The target is the Tse2 ADP-ribosyltransferase toxin domain-containing protein from Cyanobacteriota.

Target sequence: MKKTPVDLYRRGSANSPKMDNVRPNKDVAVYENNDELWVMETVGGESPGGISTFSKLGKGKNWWKLDANTEIPVEVELINDHSYHWLWKPRHNMPLSKYKAALTSIANSFKKVS

Starting nanobody, numbered sequentially along the chain: EVQLVESGGGLVQPGRSLTLSCAASGFTVSGYLMGWYRQAPGKQRELVAAIKGDSTNYADSVKGRFTISRDNAKNSIYLQMNSLRPEDTALYYCARFERGEDEPLPPVWGQGTQVTVSS

Co-folded model of the target and the binder:
Amino acid sequence: MKKTPVDLYRRGSANSPKMDNVRPNKDVAVYENNDELWVMETVGGESPGGISTFSKLGKGKNWWKLDANTEIPVEVELINDHSYHWLWKPRHNMPLSKYKAALTSIANSFKKVS
Amino acid sequence: EVQLVESGGGLVQPGRSLTLSCAASGFTVSGYLMGWYRQAPGKQRELVAAIKGDSTNYADSVKGRFTISRDNAKNSIYLQMNSLRPEDTALYYCARFERGEDEPLPPVWGQGTQVTVSS
């Protein structure tokens, strides 16, 4: 069972860390399968390769914090791909709705800190 | 200057094969995640295949029929497309994926090569 190794931060809105606001071909690569959008796992975690979080709190308001030691959904892999950037990469191809659902589950564990 | 130039598209009958080529200049393909996208008119642009090092990934709709490969000596990537179907008709783009520092960056694109599958 994998857990987050550090505190993670994400800038969202006043009401949400926006973890499930996944933009096709901007946040993740997509393709069509059975009249439905799917996310494609890309090797190596390059952009567009997943939703971003940071291990450093940024400036301004609407920052949300996920405490270290939070369970990572099985659908995703958390990768520190550079500096303070931590990517929530799809572990395999899946429906976009399934990827969003996994991120919604982790979004519920964020708390607003600014 | 980074350039990606696709070639090998054409008109083919269903069930036939084509090989697409992408010649890269201004960078070394082996150092990057590279891929093939396609877009049909009125459709969402989609990634069909990607390669980095020895690892490859495919969209489920093309798995088993399409094969991406890389030739480091020619600084090129290829897409072997077998058992072509009318729904594979699209403009096919070679792409280099980027590593953004603070935010996602769009891929660098080629101009595309048209593949038309029709009887």

None of these binders has been made or tested, so every structure and outcome is a computed prediction.

## Trial 1: P104->T

The predicted consequence of P104->T is weaker binding than the starting design, our first baseline. P104, in the binder's CDR3 loop, only grazes target K26, D27 and S47, and the variant cannot be placed reliably on the target. Such light contacts explain little, but proline restricts the backbone and may help shape the loop.

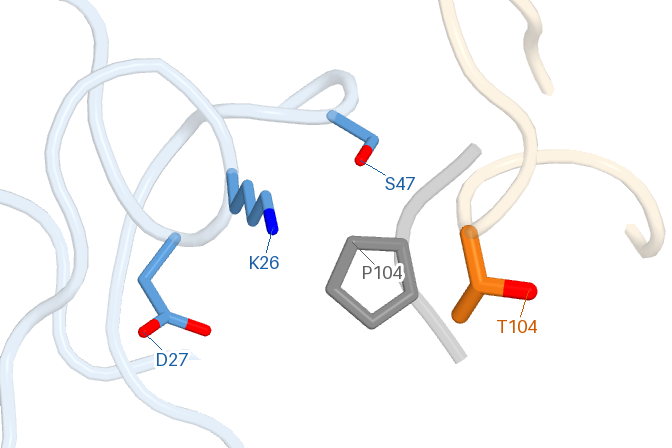
P104->T laid onto the baseline pose, with the old side chain gray, the new one orange, and target K26, D27 and S47 blue. Only one of the repeated predictions is pictured each time, with dashes for its possible hydrogen bonds; some don't hold up in repeat predictions, and the text doesn't count them.

## Trial 2: R99->G

The R99->G variant is predicted to bind worse. In this baseline, R99 of CDR3 rests against target E46 and forms a salt bridge with it. Glycine can do neither, which may explain the loss, although the variant's binding geometry is uncertain.

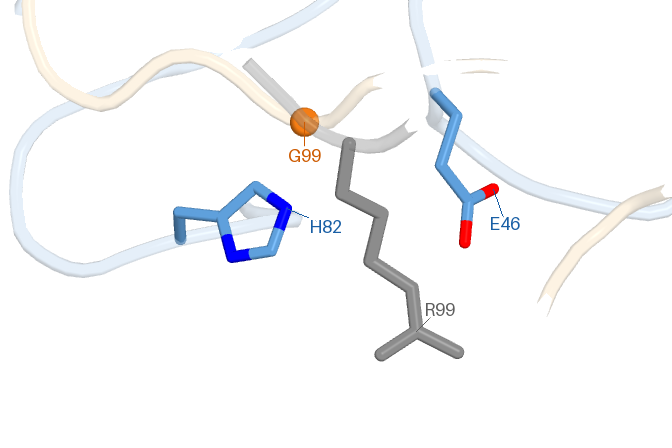
R99->G beside target E46 and H82.

## Trial 3: G100->D

Set against the baseline, G100->D has inferior computed binding. G100 in CDR3 hydrogen-bonds through its backbone to target H82, and no dependable pose emerges with aspartate. The loop may need glycine's flexibility, or the added negative charge may be unwelcome near target E46 and D81.

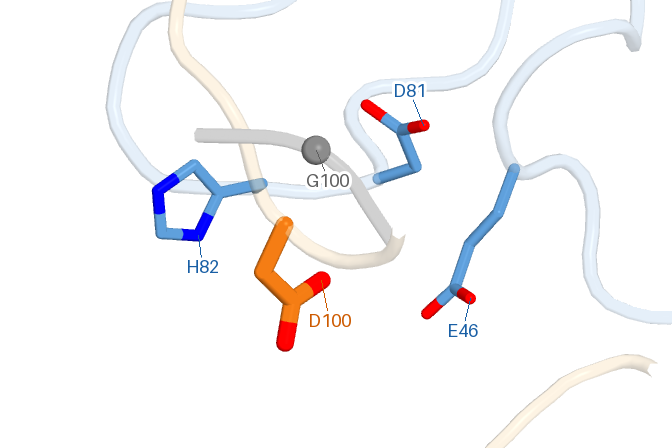
G100->D with target E46, D81 and H82.

## Trial 4: A59->G

Given A59->G, the binder is expected to bind worse. A59 in CDR2 sits against target Y31, whereas the variant's placement is unclear. Removing the methyl group probably costs a small nonpolar contact and loosens the backbone.

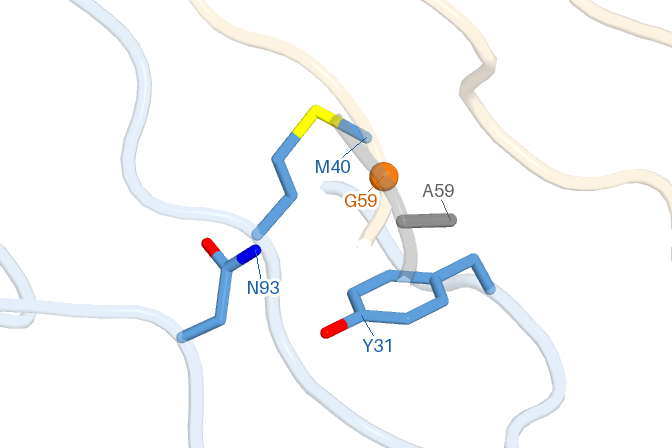
A59->G near target Y31, M40 and N93.

## Trial 5: N57->W

The modelled effect of N57->W is weakened binding. N57 in CDR2 lies against target M40. Tryptophan could suit a methionine neighbour chemically, but no convincing complex results, suggesting that its large rings fit this site poorly.

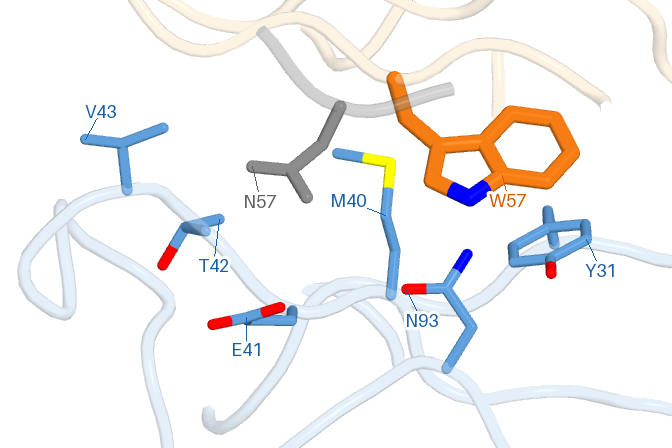
N57->W among target residues including M40, E41 and N93.

## Trial 6: L33->T

The L33->T variant is predicted to bind better and becomes the baseline. L33 in CDR1 leans on target T42 and E46. Threonine instead hydrogen-bonds to that glutamate, and binder N57 gains a hydrogen bond to target N93. A small hydroxyl-bearing side chain plausibly suits a carboxylate better than leucine's hydrocarbon does.

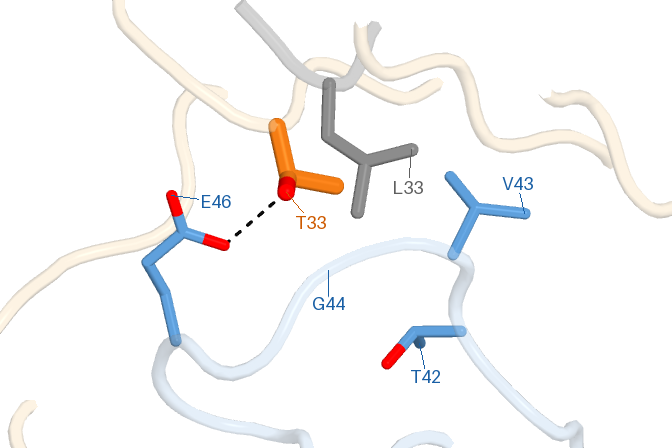
L33->T with target T42, V43, G44 and E46.

## Trial 7: L105->S

Compared with the new baseline, L105->S shows superior predicted binding and is carried forward with L33->T. Both leucine and serine at this CDR3 position only brush target S47, while binder R99 loses its packing and salt bridge with target E46. The contacts do not explain the gain, though serine may be more comfortable facing water.

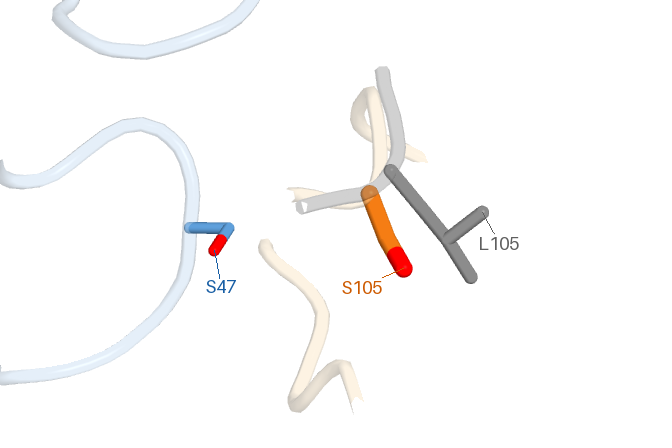
L105->S beside target S47.

## Trial 8: R99->Y

With R99->Y, the binder is expected to bind about as well, and the baseline keeps arginine. R99 now rests on target H82. Tyrosine retains that contact and also reaches target E46 and D81, so touching more of the target does not automatically improve a design.

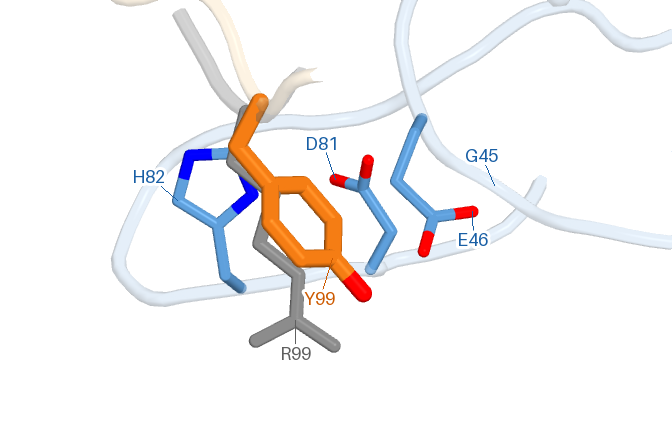
R99->Y with target G45, E46, D81 and H82.

## Trial 9: N57->M

The computed consequence of N57->M is greatly weakened binding. In this baseline, N57 hydrogen-bonds to target N93 and the backbone of target E41. The variant has no trustworthy pose, but a likely cause is that methionine cannot replace the bonds made by asparagine's amide.

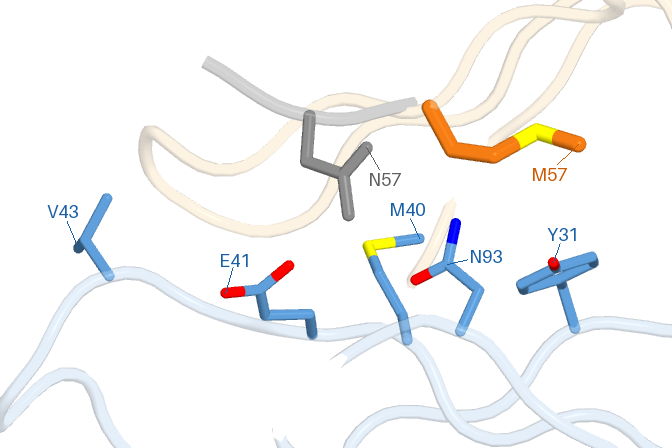
N57->M near target M40, E41 and N93.

## Trial 10: F97->Y

The F97->Y variant is predicted to bind far worse. Either ring at this CDR3 position nestles against target T42, E46, S47 and P48, although binder A50 loses contact with target T42. That difference hardly accounts for so large a drop. Perhaps tyrosine's hydroxyl is crowded, or buried without a partner.

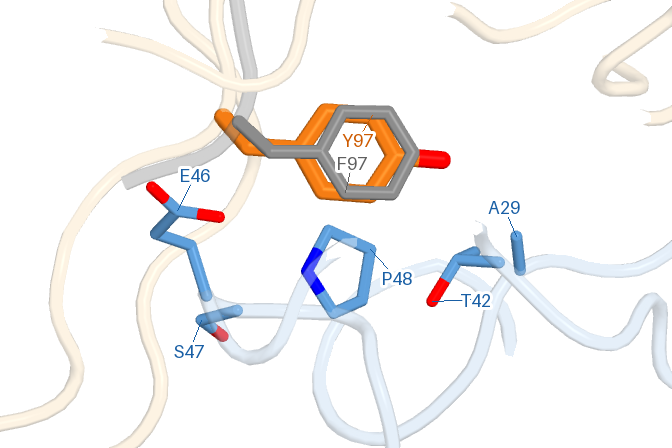
F97->Y among target A29, T42, E46, S47 and P48.

## Trial 11: K52->L

Against the baseline, K52->L has far inferior modelled binding. K52 in CDR2 forms a salt bridge with target E46, and the variant cannot be positioned with confidence. Leucine offers hydrocarbon without charge, so losing the ion pair is a reasonable explanation.

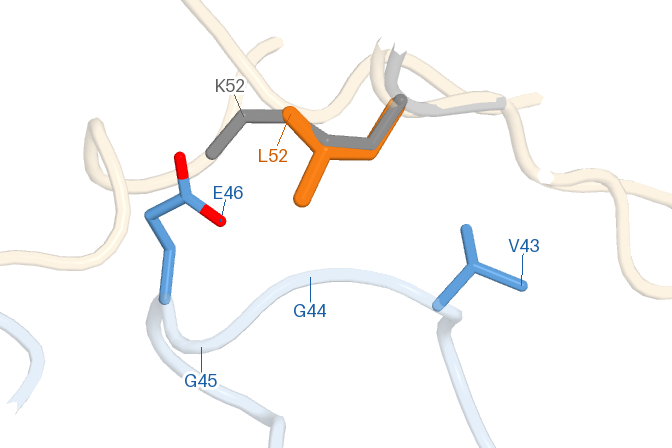
K52->L laid onto the baseline pose, with target V43, G44, G45 and E46.

## Trial 12: N57->S

If the binder receives N57->S, it is expected to bind far worse. Serine keeps the hydrogen bond to the target E41 backbone but loses the one to target N93, and binder A50 parts from target T42. New contacts from binder Q44 to target L37 and binder D60 to target N93 do not compensate. Together with tryptophan and methionine, this suggests that the site needs both asparagine's polarity and its length.

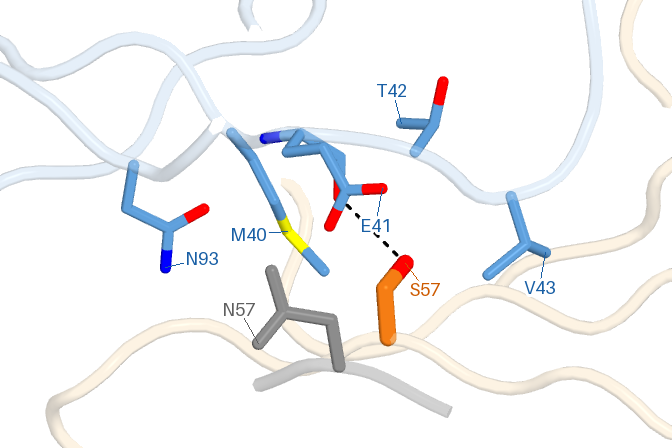
N57->S with target M40, E41, T42, V43 and N93.

## Trial 13: K52->Y

The predicted result of K52->Y is much weaker binding. The edit removes the charge that pairs with target E46, and the variant's pose is unresolved. Tyrosine can donate a hydrogen bond yet fares poorly, as leucine does, which supports the inference that positive charge matters here.

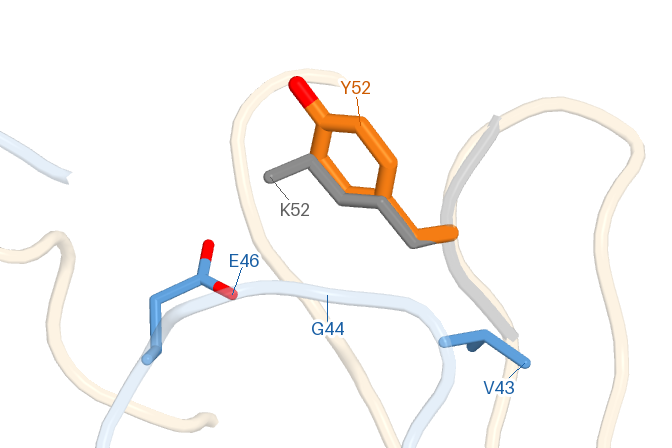
K52->Y laid onto the baseline pose, with target V43, G44 and E46.

## Trial 14: R99->G

The R99->G variant is predicted to bind about as well as the current baseline and is not kept. Arginine's contact with target H82 gives way to a glancing one with target E46, while binder D60 and F97 gain contacts with target N33 and A29, respectively. The contrast with trial 2 probably reflects context: R99 no longer has a salt bridge to lose.

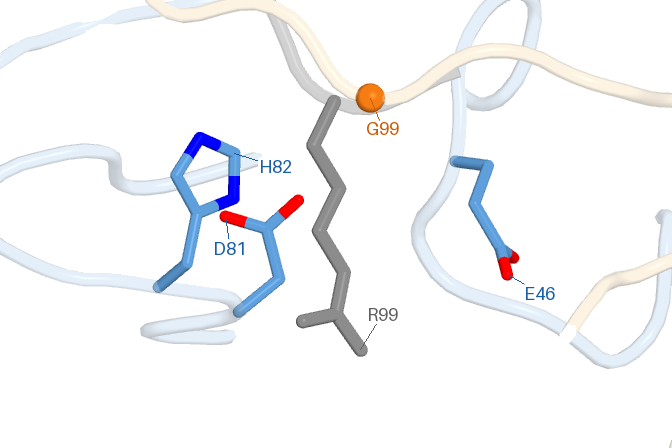
R99->G beside target E46, D81 and H82.

## Trial 15: A59->L

Set against the baseline, A59->L shows far inferior predicted binding. Alanine still touches target Y31, while leucine yields no reliable arrangement. Since glycine also does worse, the space seems sized for a methyl group.

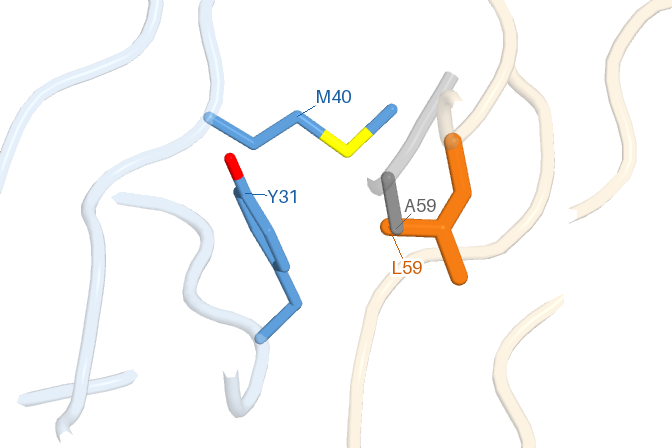
A59->L beside target Y31 and M40.

## Trial 16: E101->S

Given E101->S, the binder is expected to bind far better, and the edit is kept. E101 in CDR3 only skims target F54, H82 and Y84, and serine is similarly peripheral to target H82 and H85. Elsewhere, binder T33, D60 and F97 gain packing against target E46, N33 and A29, respectively, while binder A50, S55 and R99 lose theirs against target T42, V43 and H82. These exchanges do not clearly explain the large gain. Removing a charge with no evident partner may let the loop settle more favorably.

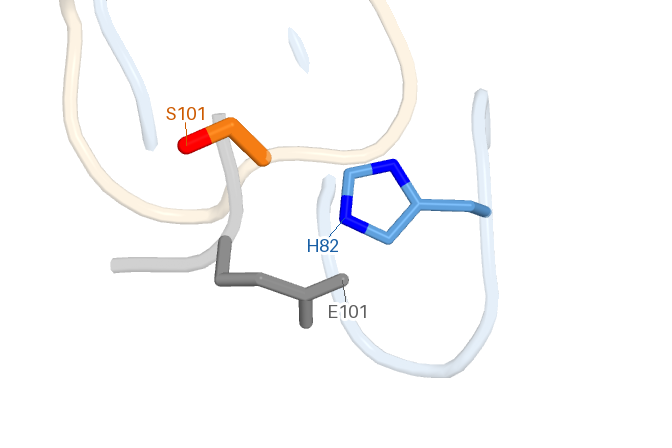
E101->S near target H82, with the old binder laid onto the new pose.

## What the target wants

The best design is L33->T + L105->S + E101->S, predicted to bind far better than the start and with a confidently modelled interface.

Final sequence: EVQLVESGGGLVQPGRSLTLSCAASGFTVSGYTMGWYRQAPGKQRELVAAIKGDSTNYADSVKGRFTISRDNAKNSIYLQMNSLRPEDTALYYCARFERGSDEPSPPVWGQGTQVTVSS

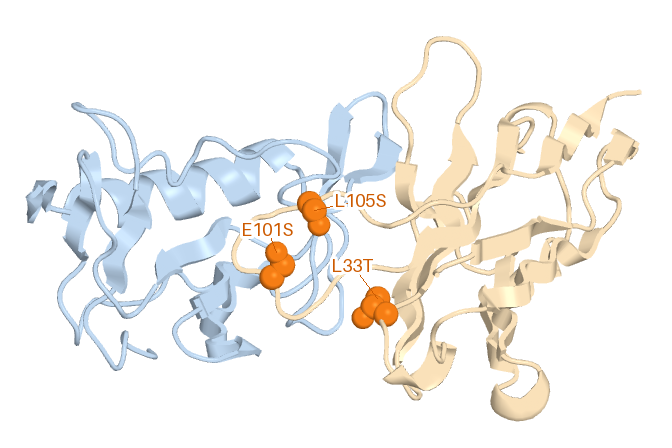
The final complex, with the target pale blue, the binder pale orange, and the side chains changed by L33->T + L105->S + E101->S as orange spheres.

The predictions favor a binder that meets target E46 with a positive charge at K52 and a small hydrogen-bond donor at T33. Nearby, they favor phenylalanine at binder position 97, lying against target A29, T42 and E46 through P48. In CDR2, the preferred residues are asparagine at 57, bridging target N93 and the E41 backbone, and alanine at 59, against target Y31.

The framework also contributes, although no trial varies it. Binder K43 forms a salt bridge with target E32, binder L47 pairs its backbone with target V30, and the binder's own E46 and D60 contact target Y31.

Along CDR3, the predictions favor keeping G100 and P104 and placing small, neutral serines at 101 and 105. Position 99 tolerates tyrosine or glycine once its salt bridge is gone. The changes to avoid, as modelled, are removing the charge at 52, replacing the amide at 57, shrinking or enlarging 59, and adding a hydroxyl to the ring at 97.